The target is a DUF1857 domain-containing protein from Turicimonas.

Target sequence: MQKVHEHIIRMSSKTPDLAGKVTRDDLWMGLMFFVTHPENFISVLEDAEIDENLHPDGTTTLNRKLNFGPYTVQDVVETIPQELIKFNIDETEAIPQSRFEVQIEEPEAGVFFLRFTYFENTEHEQVKDAEQYKQLRIQAWEQKDKDVANKLLEMIAQGKFIPTKQ

Starting minibinder: MKKIKDLSKEEQQKLYRLLSKIYKKHGRYPIVIYFLAASKYSKGEIKTVEEVIEFIEELAKELE

The predicted pose of the binder on its target:
């Protein structure tokens, strides 16, 4: 499986008054809400069925069935808390086997970015990528990344992920 | 915000036949074209199934 695209979005507020409002905890809790309620973030997603599996070693994975209307996508989500989410996407007639990753990056204290990385099984022989089709895929991925990031920032600004009581 | 599932079953079938035709003609994954069109529909940038179909056909034409 090979990396085919990546996209980085700044999650910290650009205004000095709000510079300290975004924390790693906020981002992680928001990303987990994205994992468990993706229909709140992705406008074309009609519903999601999510099943959590506990493994004998104590690790947990989330199996998701995502209904996009004419297309259904299934994935297995794995997490490294506070750091990384991996979406392992099953092959269908419409899409190759792929992986999508979201990573929290903090290059300076209190300055956060999300890195969205896309991997595909390039051995899928049903489709040769024309350059125009590749550009449409990138456009769709980056728009979805922006929609997710903007929704997260909106919810964080509204205090949706801040614990109300310690 | 409007979703494709809110269209009538007849309208959805018309859209699905178009996506199947694009796949058959180009051997490409029409899901990306659908996502772009469905996103515009949900945001109100296009408002009817006919406009969704026109947008999809225009994008598919660019793949030729």
């Amino acid at each position: 499986m090979q990396k085919v695209h990546e996209h980085i979005i700044r999650m910290s507020s650009k205004t000095p008054d709000l510079a300290g409002k975004v924390t790693r905890d906020d981002l992680w809790m928001g990303l987990m809400f994205f994992v468990t309620h993706p229909e709140n973030f992705i406008s074309v997603l009609e519903d999601a069925e999510i099943d959590e599996n506990l493994h004998p070693d104590g690790t947990t994975t989330l199996n998701r069935k995502l209904n996009f209307g004419p297309y259904t996508v299934q994935d297995v989500v794995e997490t490294i808390p506070q750091e990384l989410i991996k979406f392992n996407i099953d092959e269908t007639e419409a899409i190759p086997q792929s992986r999508f990753e979201v990573q929290i990056e903090e290059p300076e204290a209190g300055v956060f970015f999300l890195r969205f990385t896309y991997f595909e099984n390039t051995e899928h022989e049903q489709v040769k990528d024309a350059e125009q089709y590749k550009q449409l895929r990138i456009q769709a991925w980056e728009q979805k990344d922006k929609d997710v990031a903007n929704k997260l920032l909106e919810m964080i600004a509204q205090g949706k992920f801040i614990p109300t009581k310690q | 915000m409007k979703k494709i599932k809110d269209l009538s079953k007849e309208e959805q079938q018309k859209l699905y036949r178009l996506l199947s035709k694009i796949y058959k003609k180009h051997g490409r994954y029409p899901i990306v074209i659908y996502f772009l069109a469905a996103s515009k529909y949900s945001k109100g940038e296009i408002k009817t199934v006919e406009e969704v179909i026109e947008f999809i056909e225009e994008l598919a034409k660019e793949l030729e």

All structures and outcomes here are computed predictions, with no binding measurements behind them.

## Mutant 1

Up, down or flat: where do the binder edits R28→H and Y29→R take predicted binding?

Prediction: Flat, so the starting design remains the current lead. H28 settles against target Y133. R29 keeps the tyrosine's contact with target A94 but trades packing on I95, P96 and Y133 for a hydrogen bond to the E93 backbone. The gains and losses may cancel.

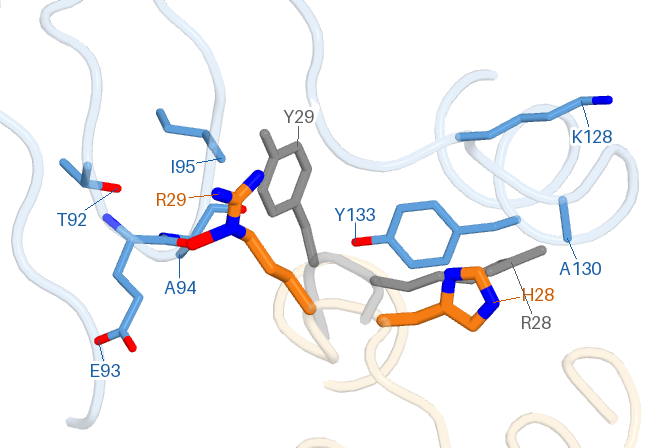
R28→H and Y29→R near target E93, A94 and Y133, with old side chains gray, new ones orange and target residues blue. Dashes in these pictures mark polar contacts in a single prediction; a bond that most other predictions lack is treated as absent in the text.

## Mutant 2

Would swapping the current lead for the I4→T, L63→T mutant improve our design?

Prediction: No, a setback. The threonines hydrogen-bond to target E46 and Y133, but position 63 stops packing against target Q132, and binder Y29 loses its backbone bond to target Y133. The new polar contacts apparently do not repay these losses.

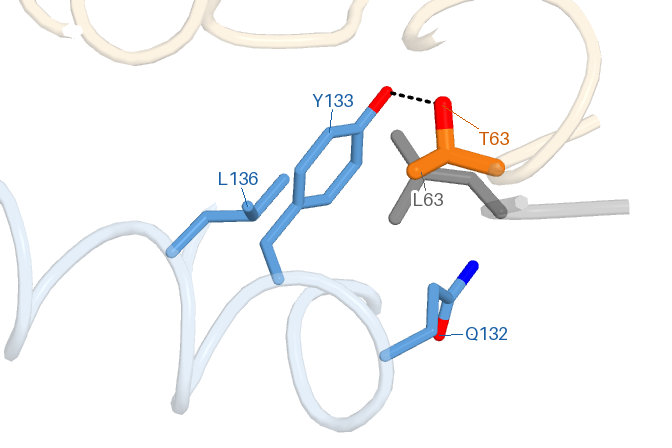
L63→T beside target Q132, Y133 and L136.

## Mutant 3

Would I31→R, F35→I and S42→F make the binder better?

Prediction: Probably not; it looks far worse. In the current lead, I31 lies against target Y71, A94 and I95, F35 covers target V44 and F68, and S42 bonds to target S43. The mutant cannot be placed reliably. A charge in the nonpolar patch around position 31 is one plausible cause.

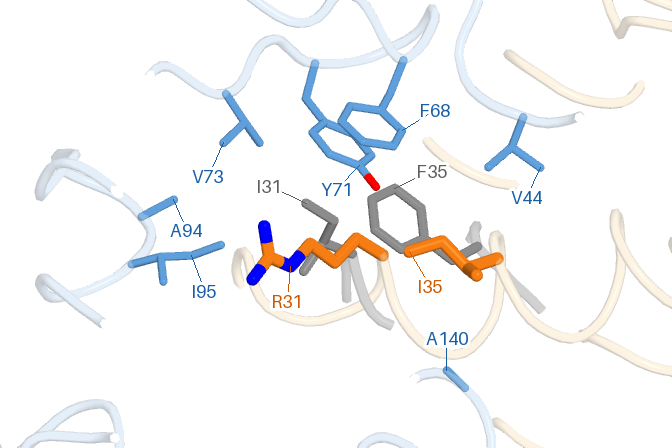
I31→R and F35→I among target V44, F68, Y71 and I95.

## Mutant 4

Does predicted binding go up, go down or stay flat with K5→L and Y16→L?

Prediction: Down. Binder K5 originally meets target E46, and binder Y16 rests on target P70. The new pose is uncertain, but removing a positive charge beside glutamate and an aromatic ring beside proline could both be costly.

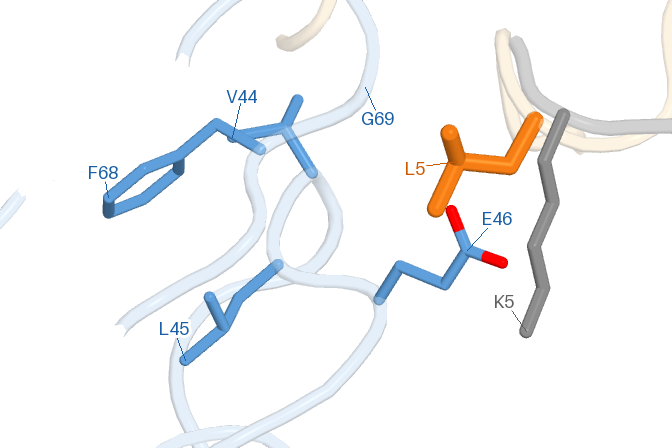
K5→L near target L45 and E46.

## Mutant 5

Is the I4→A, K5→R, Y29→F mutant an improvement on the current lead?

Prediction: No, a step back. A4 gains a backbone bond to target E46, and R5 adds a salt bridge there. F29, however, loses the tyrosine's packing against target A94, I95 and P96 and its backbone bond to Y133, which may outweigh those gains.

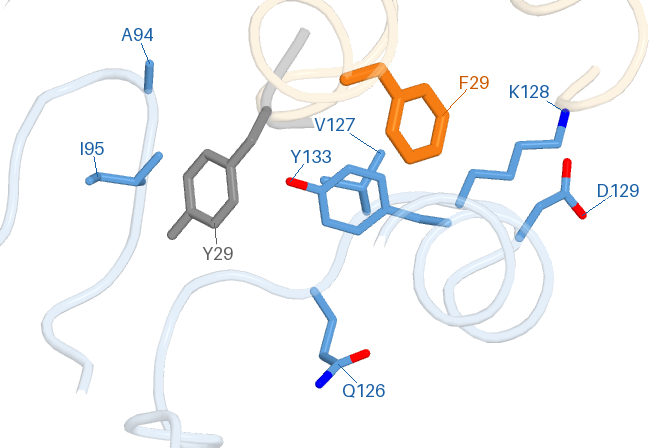
Y29→F near target A94, I95 and Y133.

## Mutant 6

Would K3→M, L19→E and Y23→F give a better binder?

Prediction: Probably not; it looks much worse. In the current lead, K3 bonds to the target's L45 backbone, L19 covers target P70 and Y71, and Y23 grazes target E93. No dependable pose emerges for the mutant, though a glutamate seems ill suited to the two rings facing position 19.

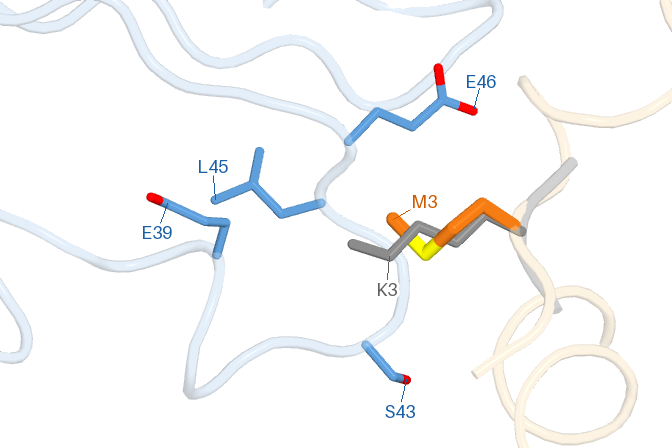
K3→M, overlaid on the earlier pose, near target E39, S43 and L45.

## Mutant 7

Up, down or flat: how do K3→H, L19→A and E62→Q affect modelled binding?

Prediction: Down. Position 3 moves its hydrogen bond from target L45 to S43, and Q62 gains a backbone bond to target Q132. A19 scarcely reaches target P70 and Y71, and binder L36 leaves target L136. Leucine's bulk at 19 may matter, although no mutant isolates it.

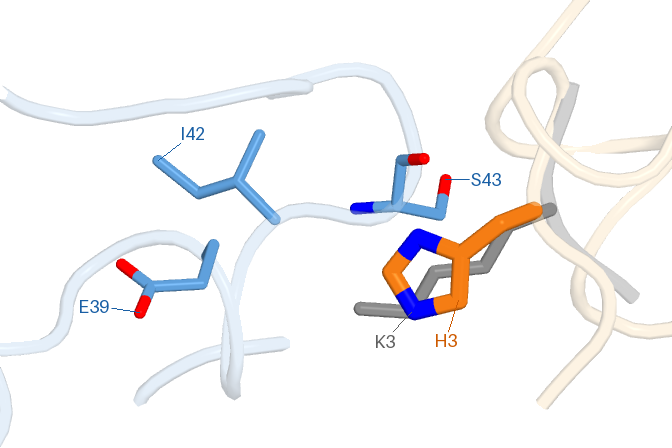
K3→H near target E39, I42 and S43, with the old binder overlaid on the new pose.

## Mutant 8

Would trading the current lead for the F35→V, S39→M mutant improve the design?

Prediction: Yes, an improvement, and both edits join the current lead. V35 keeps target V44 but gives up F68. Where S39 only brushes target S43 and V44, M39 packs against Q143 and K144 on a target helix. Its long, flexible side chain plausibly suits their hydrocarbon portions. Binder R28 also gains a salt bridge to target D129.

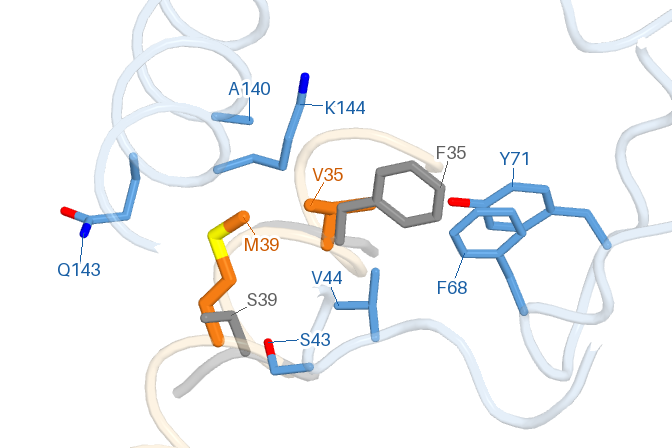
F35→V and S39→M among target V44, F68, Q143 and K144.

## Mutant 9

Would Y29→S, I31→F and L63→V make the binder better?

Prediction: Probably, yes, and by a wide margin; this mutant becomes the current lead. F31 keeps target Y71 and I95 and exchanges A94 for F68, perhaps filling space opened by F35→V. Y29, by now only loosely engaged, gives way to a serine that sits against target A94 and bonds through its backbone to Q126. V63 preserves the leucine's contacts. The credit belongs to the three edits together.

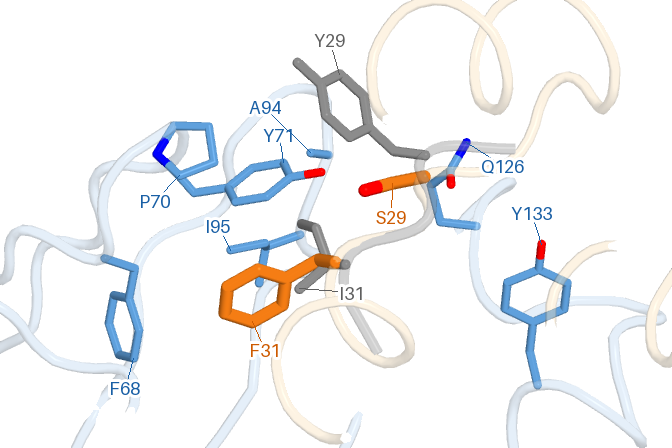
I31→F and Y29→S among target F68, Y71, A94 and Q126.

## Mutant 10

With I33→P and E58→K, is expected binding up, down or flat?

Prediction: Down. Position 33 shifts from target L136 to Y133, and binder R28 loses its contacts with target D129 and A130. Position 58 has no lasting target contact either way. Proline lacks a backbone NH and may disturb the start of the binder's second helix.

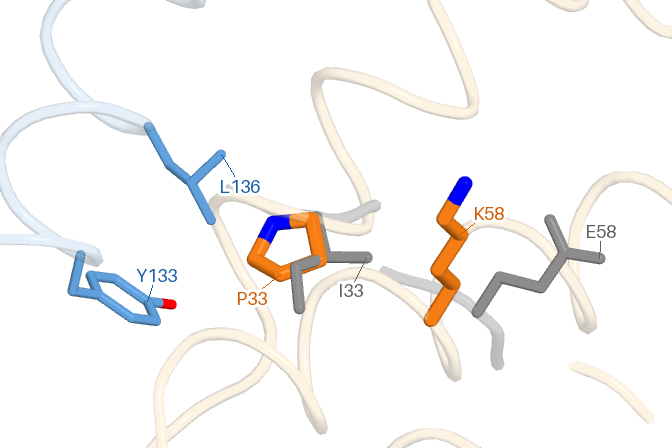
I33→P and E58→K with target Y133 and L136.

## Mutant 11

Would adopting S29→I and A38→L improve on the current lead?

Prediction: No, a large setback. I29 makes a backbone bond to target Y71 but loses A94 and Q126, and binder G27 and R28 lose hydrogen bonds too. L38 touches target V44, just as alanine does. Extra bulk at either site may push the binder's loop out of place.

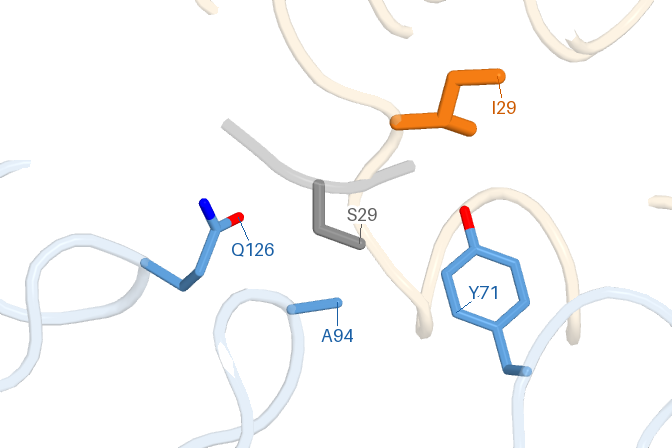
S29→I near target Y71, A94 and Q126.

## Mutant 12

Would the binder benefit from K3→E, Q12→L and A38→V?

Prediction: Probably not; it looks far worse, with no trustworthy pose. K3 donates hydrogen bonds to the target backbone at E39 and L45, which a glutamate side chain cannot do. Valine may also crowd target V44 where A38 fits, while Q12 has only a glancing contact with target E46 to lose.

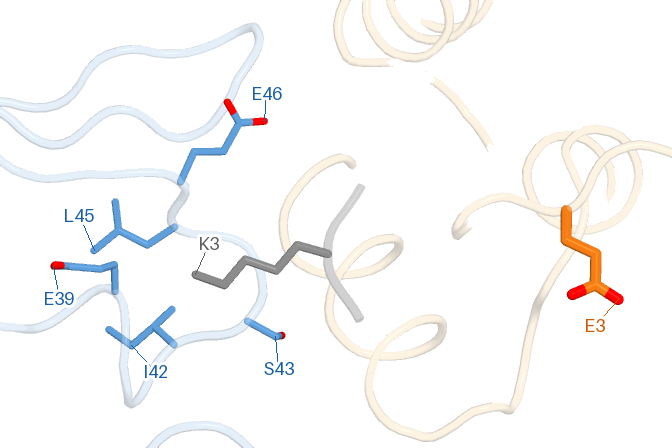
K3→E, overlaid on the earlier pose, near target E39, L45 and E46.

## Mutant 13

Up, down or flat: what do H26→G and V32→D do to predicted binding?

Prediction: Sharply down. V32 nestles against target Y133, L136 and R137, whereas D32 retains only R137, suggesting that this patch prefers a nonpolar partner despite its arginine. H26 has little target contact to lose, but glycine could loosen the end of its helix.

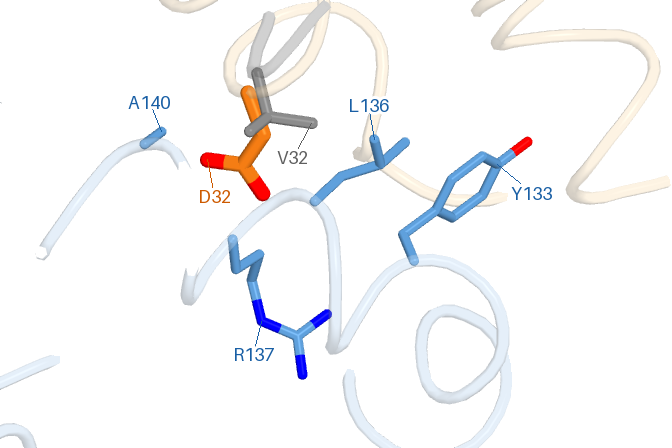
V32→D beside target Y133, L136 and R137.

## Mutant 14

Would replacing the current lead with the K5→E, A38→E mutant be progress?

Prediction: No, a major setback. K5 lies against target E46 and A38 against target V44, but the mutant's placement is unresolved. Repulsion between glutamates and a charge pressed against valine are both reasonable suspects.

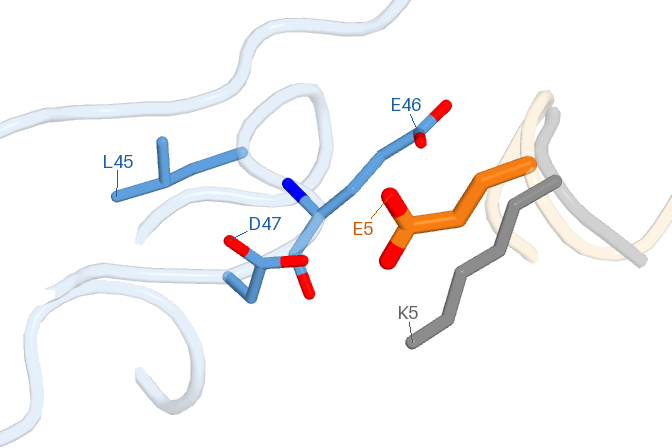
K5→E, overlaid on the earlier pose, near target L45, E46 and D47.

## Mutant 15

Would Y23→F and S42→N make a better design?

Prediction: Probably not; it looks about unchanged, so the current lead stays. Without the hydroxyl, F23 trades a hydrogen bond to the target's E93 backbone for packing against E93 and A94. N42 turns a faint contact with target S43 into hydrogen bonds, while binder K3 loses its bonds to the target backbone. These exchanges seem to balance.

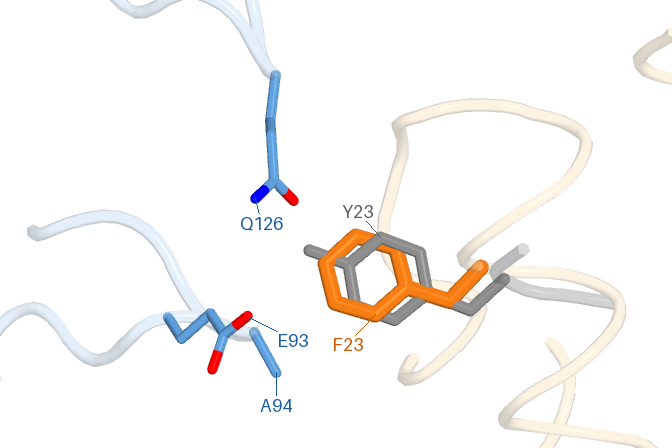
Y23→F near target E93, A94 and Q126.

## Mutant 16

Do K43→N and L59→F send computed binding up or down, or leave it flat?

Prediction: Far down. K43 forms a salt bridge with target D147 and a hydrogen bond with Q143; the shorter, neutral N43 keeps neither. F59 meets target L136 as leucine does, while binder K3 and K5 lose bonds to the target backbone. The missing charge pair is a likely contributor, though the larger F59 may share the blame.

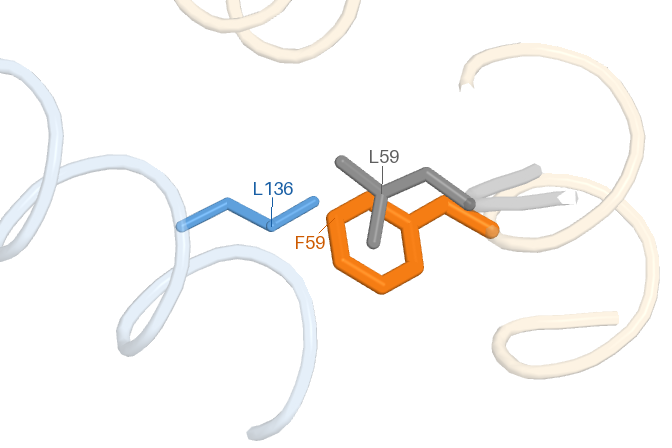
L59→F beside target L136.

## What this target wants

The best design is mutant 9, which carries Y29→S, I31→F, F35→V, S39→M and L63→V. It is predicted to bind far better than the start, with a confidently modelled interface.

Final sequence: MKKIKDLSKEEQQKLYRLLSKIYKKHGRSPFVIYVLAAMKYSKGEIKTVEEVIEFIEELAKEVE

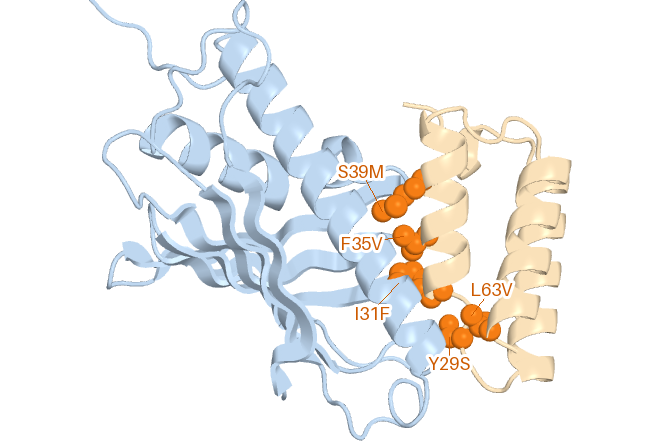
The final complex, with the target pale blue, the binder pale orange and side chains that differ from the start as orange spheres.

Because every mutant combines edits, the preferences at single positions are inferences. The predictions favor a nonpolar face on the binder's second helix: an aromatic at 31 against target F68, Y71 and I95, valine at 32 against target Y133 and L136, small residues at 35 and 38 against target V44, and methionine at 39 reaching target A140, Q143 and K144. Around these, binder Y16, L19 and Y34 cover the target's P70 region, while binder I33, L36, L59 and V63 surround target L136.

At the edges, the predictions favor lysines at binder positions 3 and 5, bonding to the target backbone around L45 and E46, and at 43, pairing with target D147. A small serine at 29 suits the final loop beside target A94 and Q126, while positions 23 and 42 appear to tolerate conservative edits.

The edits to avoid, as far as the predictions show, are charges at binder positions 19, 31, 32 or 38, acids at 3 or 5, extra bulk at 38, proline at 33 and removal of the lysine at 43.